User: What chemical problem does this site pose for a binder?

Advisor: The target, a MmyB-like transcription regulator ligand binding domain-containing protein from Bifidobacterium, presents hydrophobic side chains on strands beside an arginine-rich helix. A binder must cover greasy surface while accommodating positive charge. All structures and binding effects here are computed, not measured.

User: I have the target and a starting nanobody, each numbered sequentially.

Target: MEFQPMIHPRIHRTHPDIDQQDILEVWRNALVSAPVINSQGSRKVWLTLGFDGQGRLMELASVNDDARLWMVFHAMTPPSRKTLREFLTRGRD

Nanobody: QVQLVESGGGLVQAGGSLRLSCAASGSISSLVIMGWYRQAPGKERELVAAILIRRGSTYYADSVKGRFTISRDNAKNTVYLQMNSLKPEDTAVYYCAAIDYVDGEDYWGQGTQVTVSS

How does the variant with arginine 55 to histidine and aspartate 103 to histidine rank against this starting reference?

Advisor: Level with it in predicted binding. In CDR2, His55 only grazes the target, where arginine rested against target Val32 and Gly91. In CDR3, His103 gains a backbone hydrogen bond to target Arg81. These effects may cancel, and neither mutation is kept.

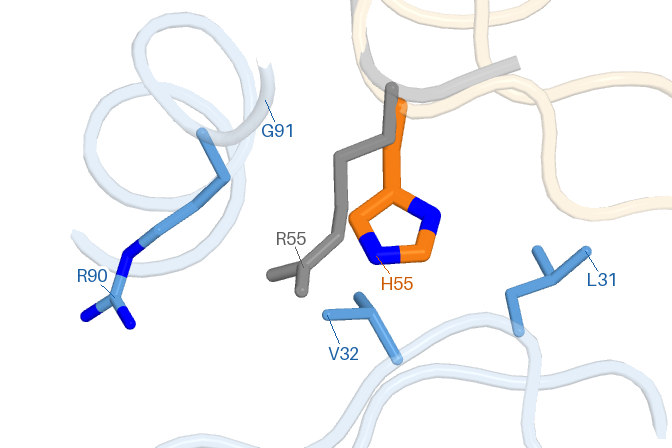
Arginine 55 to histidine near target Leu31, Val32, Arg90 and Gly91, with the old side chain gray, the new orange and the target blue. Each close-up shows one of several predicted models, with close polar atoms joined by dashes; only those that persist from model to model count as bonds in the text.

User: Does the arginine 54 to serine variant hold the target more tightly?

Advisor: Seemingly yes, by prediction, and it becomes the reference. Arg54 in CDR2 lay close to target Arg92, so serine probably relieves repulsion between like charges. It still touches target Leu88, while its hydrogen bond shifts from that residue's backbone to Phe87's.

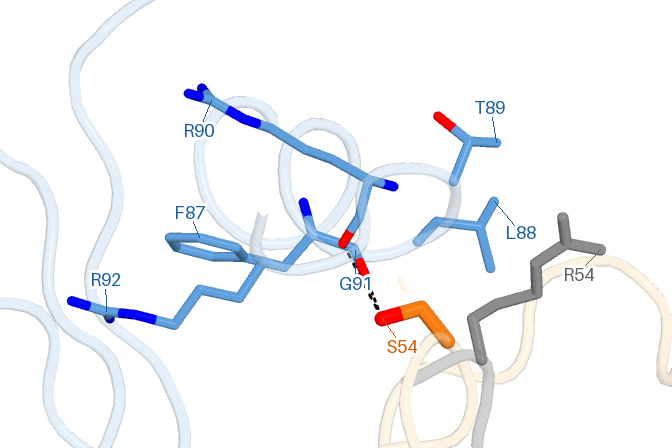
Arginine 54 to serine beside target Phe87, Leu88, Gly91 and Arg92.

User: Is binding diminished by leucine 52 to valine?

Advisor: Yes, it is predicted to be diminished. This CDR2 position keeps target Val32 and adds Leu31, while binder Ile33 loses Leu31. The contacts give no clear explanation, though the shorter side chain may fill the space less well.

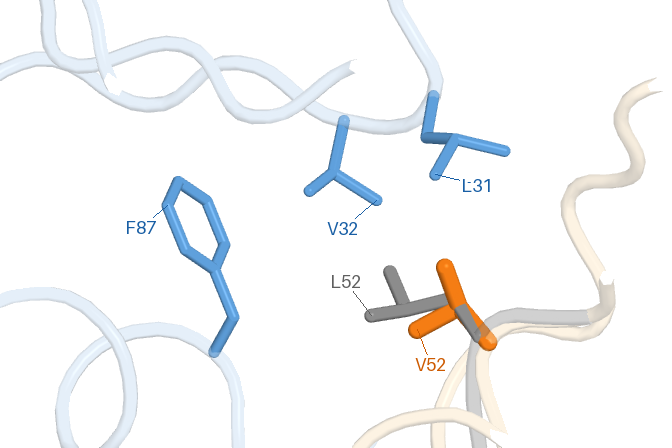
Leucine 52 to valine near target Leu31, Val32 and Phe87.

User: After isoleucine 33 to valine and arginine 55 to tyrosine, does the binder attach better?

Advisor: Yes, it is expected to, and both mutations enter the reference. Val33 in CDR1 keeps target Phe51 but gives up Leu31 and Leu57. Tyr55 spreads across target Val32, Phe87, Arg90 and Gly91, where arginine met only Gly91. Binder Ser29 and Ser54 gain hydrogen bonds to target Arg92 and Leu88, respectively. The broad, uncharged ring plausibly suits this patch, but neither mutation can be credited alone.

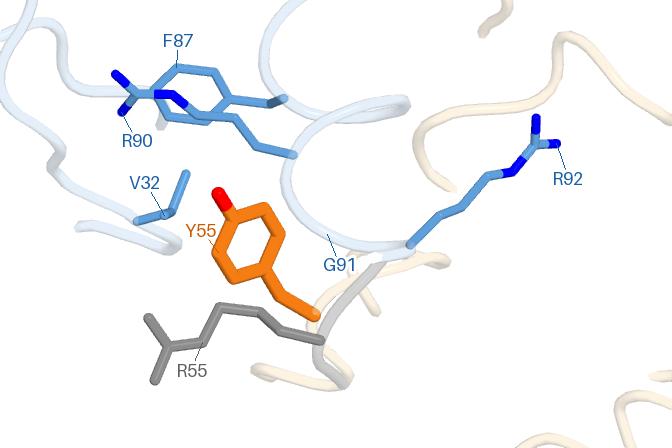
Arginine 55 to tyrosine among target Val32, Phe87, Arg90, Gly91 and Arg92.

User: Does tyrosine 59 to leucine weaken or strengthen the association?

Advisor: It weakens the modelled association. Leucine at this CDR2 position keeps target Asn29 and Phe51 and adds Ala30 and Leu31, but binder Val33 loses Phe51. An aromatic ring may fit better beside Phe51; touching more residues need not help.

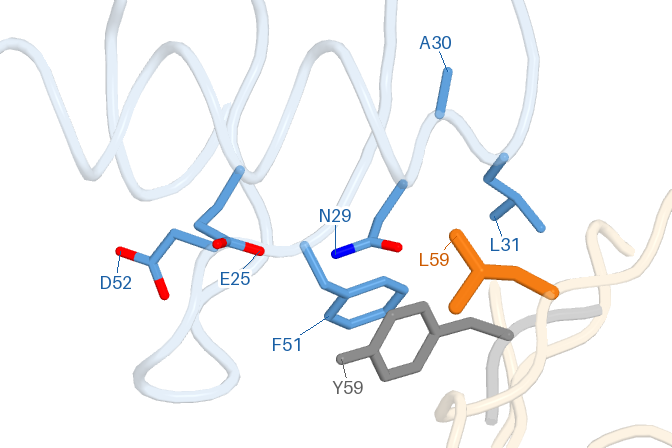
Tyrosine 59 to leucine near target Asn29, Ala30, Leu31 and Phe51.

User: Where does aspartate 103 to tyrosine rank?

Advisor: Level with the reference in predicted binding, so aspartate stays. It only brushed target Arg81, and tyrosine finds no lasting partner, suggesting that this side chain contributes little.

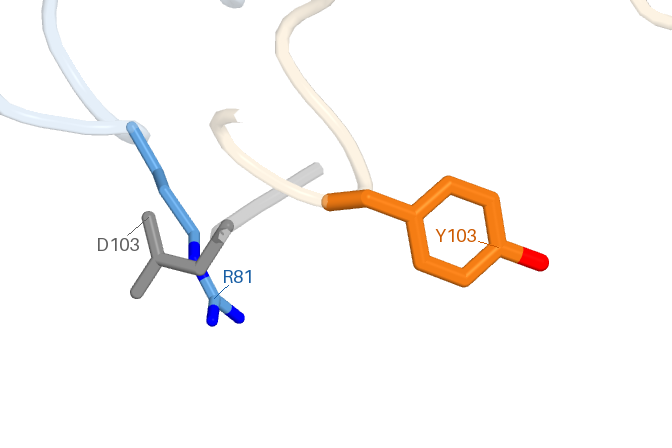
Aspartate 103 to tyrosine near target Arg81.

User: Does the binder's valine 32 to proline give a tighter hold?

Advisor: Seemingly not; the predicted grip loosens. Proline keeps target Leu84 and adds Leu88, but binder Ser29 loses its hydrogen bond to target Arg92, and Ser54 switches its bond from target Leu88 to Phe87. Proline's constrained backbone may reshape CDR1 unfavorably.

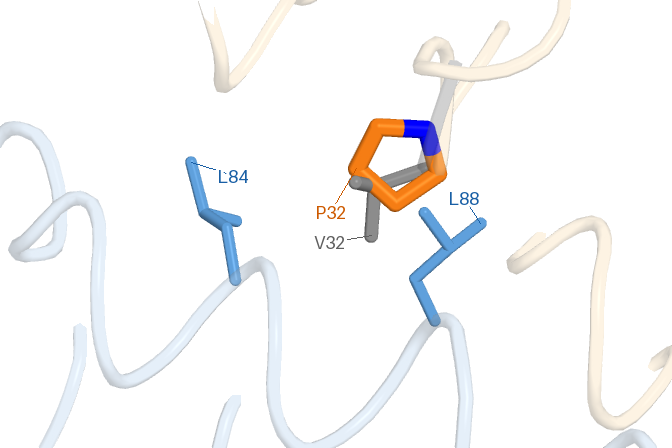
Binder valine 32 to proline beside target Leu84 and Leu88.

User: Is binding diminished by tyrosine 55 to leucine?

Advisor: No, predicted binding is undiminished, though the reference keeps tyrosine. Leucine retains target Val32 and Gly91 while losing Phe87 and Arg90. Hydrophobic cover of the retained pair may be enough, without an aromatic ring.

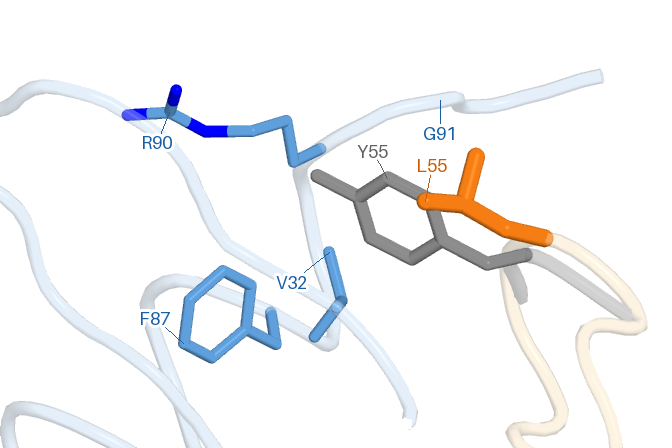
Tyrosine 55 to leucine near target Val32, Phe87, Arg90 and Gly91.

User: After serine 54 to arginine and tyrosine 55 to arginine, is attachment better?

Advisor: No, the binder is predicted to attach less well. Arg54 loses the contact and hydrogen bond with target Leu88, and Arg55 loses target Phe87 and Arg90. Added positive charge probably suits this arginine-rich helix poorly, in line with the earlier result at 54.

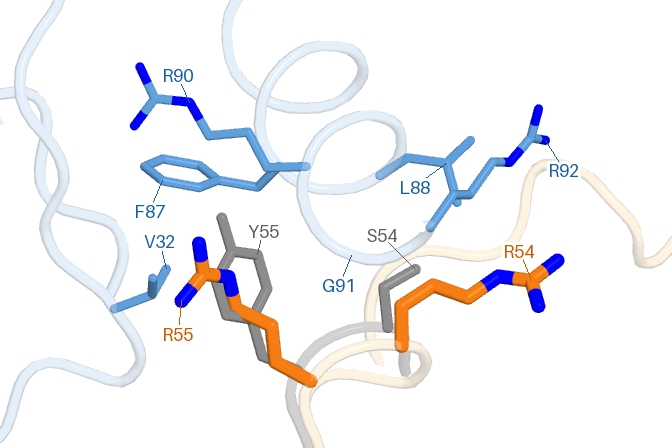
Serine 54 and tyrosine 55 to arginine near target Val32, Phe87, Leu88, Arg90 and Arg92.

User: Does tyrosine 55 to proline weaken or strengthen the association?

Advisor: It greatly weakens the computed association. Proline holds none of tyrosine's contacts, and binder Leu52 and Ser54 lose target Leu31 and Leu88, respectively. Since histidine made little contact here without an evident penalty, distortion of CDR2 is a likely part of the cost.

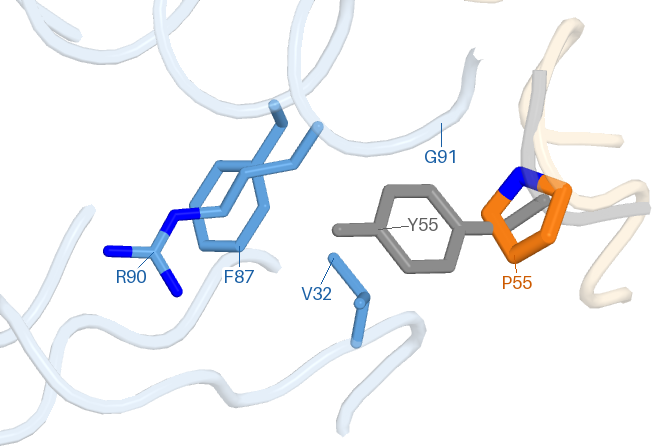
Tyrosine 55 to proline near target Val32, Phe87, Arg90 and Gly91.

User: How does aspartate 106 to tryptophan rank?

Advisor: Far above the reference in predicted binding, and it becomes the new one. Aspartate at this CDR3 position had no stable contact, whereas tryptophan lies against target Phe51 and Leu57. Binder Ile99 moves from target Leu57 to Leu84, and binder Val32 gains target Leu88. The large ring probably buries hydrophobic strand surface that a carboxylate could not.

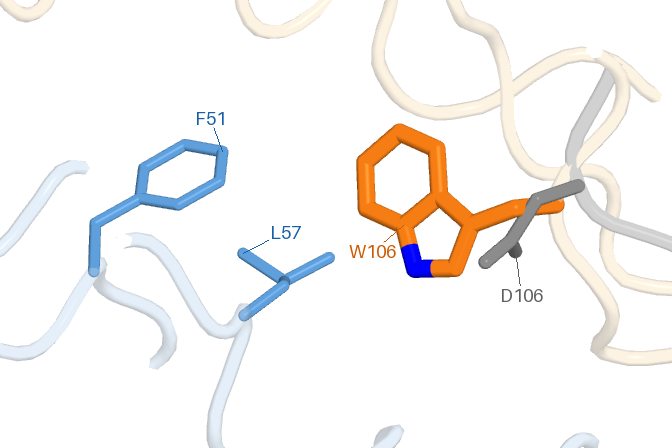
Aspartate 106 to tryptophan beside target Phe51 and Leu57.

User: Does the binder's valine 32 to phenylalanine tighten the hold?

Advisor: Seemingly not; the modelled grip loosens sharply. The ring keeps target Leu84 and reaches Leu49 and Leu57, but loses Leu88. Binder Ser29 and Ser54 lose their hydrogen bonds to the helix, although Tyr55 gains others. The extra bulk may push the loops out of position.

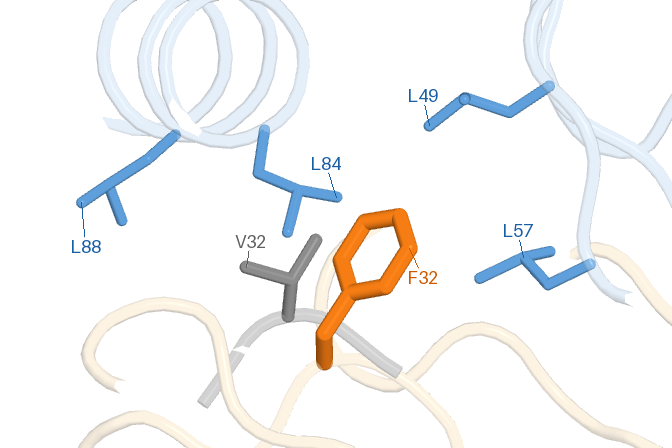
Binder valine 32 to phenylalanine among target Leu49, Leu57, Leu84 and Leu88.

User: Is binding diminished by leucine 52 to glycine?

Advisor: Yes, the prediction has it diminished. Leucine covered target Leu31 and Val32, while glycine merely skims Leu31. Together with the valine result, this suggests that leucine's full bulk matters.

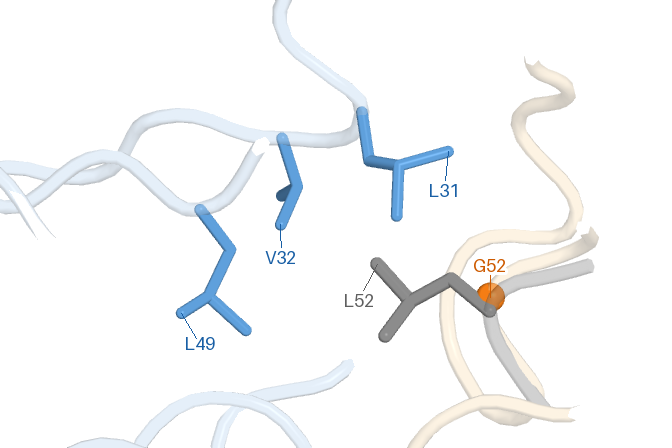
Leucine 52 to glycine near target Leu31, Val32 and Leu49.

User: After valine 33 to isoleucine and tryptophan 106 to serine, does the binder attach better?

Advisor: No, it is expected to attach less well. Ile33 touches target Phe51 and Leu57, as valine does in this reference, but Ser106 reaches neither. Losing the tryptophan is the likelier cause, although this pair does not isolate it.

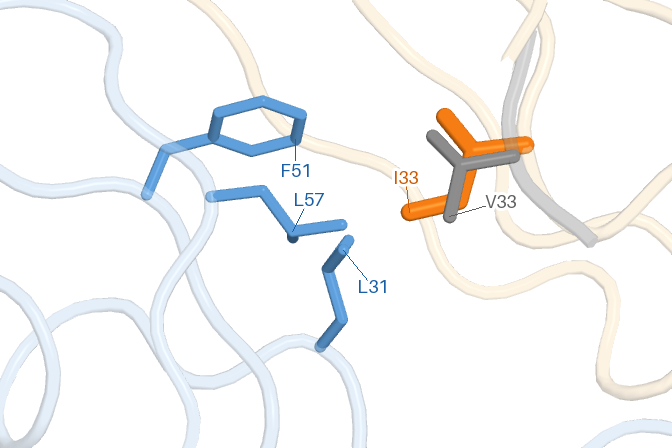
Valine 33 to isoleucine near target Leu31, Phe51 and Leu57.

User: Do tyrosine 55 to proline and aspartate 100 to glutamate weaken or strengthen the association?

Advisor: They weaken it greatly in the prediction. Pro55 again loses its hold on the target, while Glu100 in CDR3 only grazes target Leu84, as aspartate did. Proline alone was similarly costly, so it probably accounts for the drop.

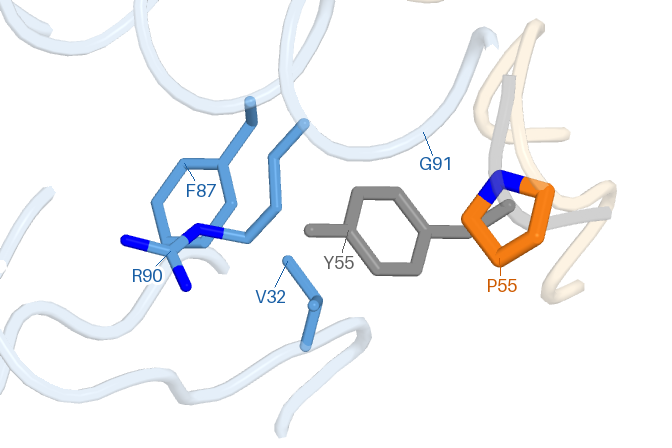
Tyrosine 55 to proline beside target Val32, Phe87, Arg90 and Gly91.

User: How does serine 57 to threonine rank?

Advisor: Level with the reference in predicted binding, so serine stays. Both touch target Leu31 from CDR2 and hydrogen-bond to its backbone, so the added methyl group seems unimportant.

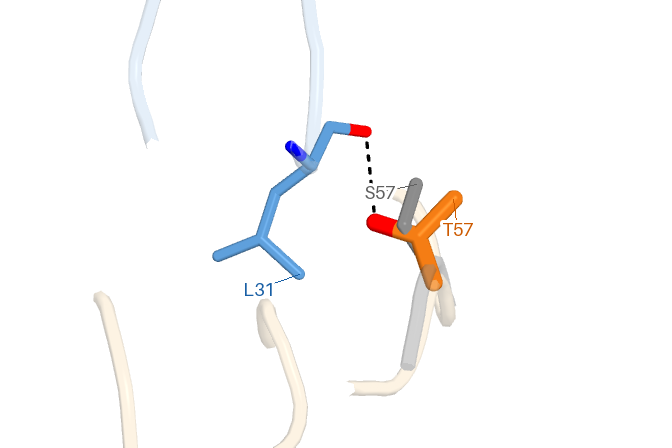
Serine 57 to threonine beside target Leu31.

User: Which design is best overall?

Advisor: The one carrying Val33, Ser54, Tyr55 and Trp106, which is predicted to bind far better than the start.

Final design: QVQLVESGGGLVQAGGSLRLSCAASGSISSLVVMGWYRQAPGKERELVAAILISYGSTYYADSVKGRFTISRDNAKNTVYLQMNSLKPEDTAVYYCAAIDYVDGEWYWGQGTQVTVSS

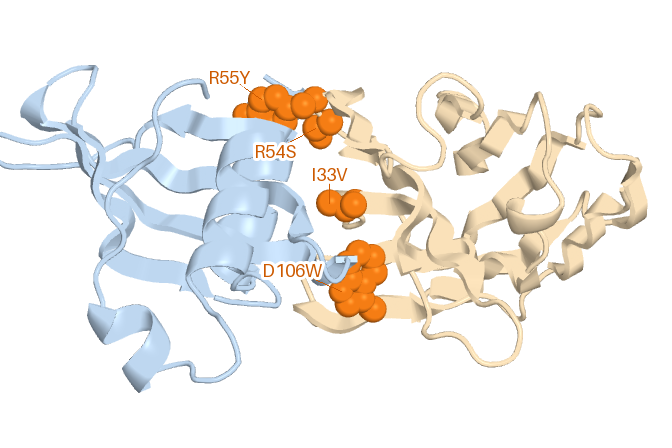
The whole final complex, with the target pale blue, the binder pale orange and side chains that differ from the start as orange spheres.

User: What does this target want from a binder?

Advisor: The predictions favor hydrophobic cover of the strands. Target Phe51 and Leu57 take the binder's large Trp106 alongside Val33, with aromatic Tyr59 also meeting Phe51. Target Leu31 and Val32 suit a full-sized leucine at binder position 52, with serine or threonine at 57 bonding to the backbone.

Along the helix, the predictions favor compact valine at binder position 32 against target Leu84 and Leu88, small uncharged serine at 54, and tyrosine or leucine at 55. Binder Ile99 and Tyr101 also cover the helix, and framework Tyr37, Leu47 and nearby Ala50 meet the strands, though no variant tests them.

The changes to avoid, on these predictions, are arginine at binder position 54, proline at 32 or 55, a bulky ring at 32, a smaller residue at 52 and leucine at 59.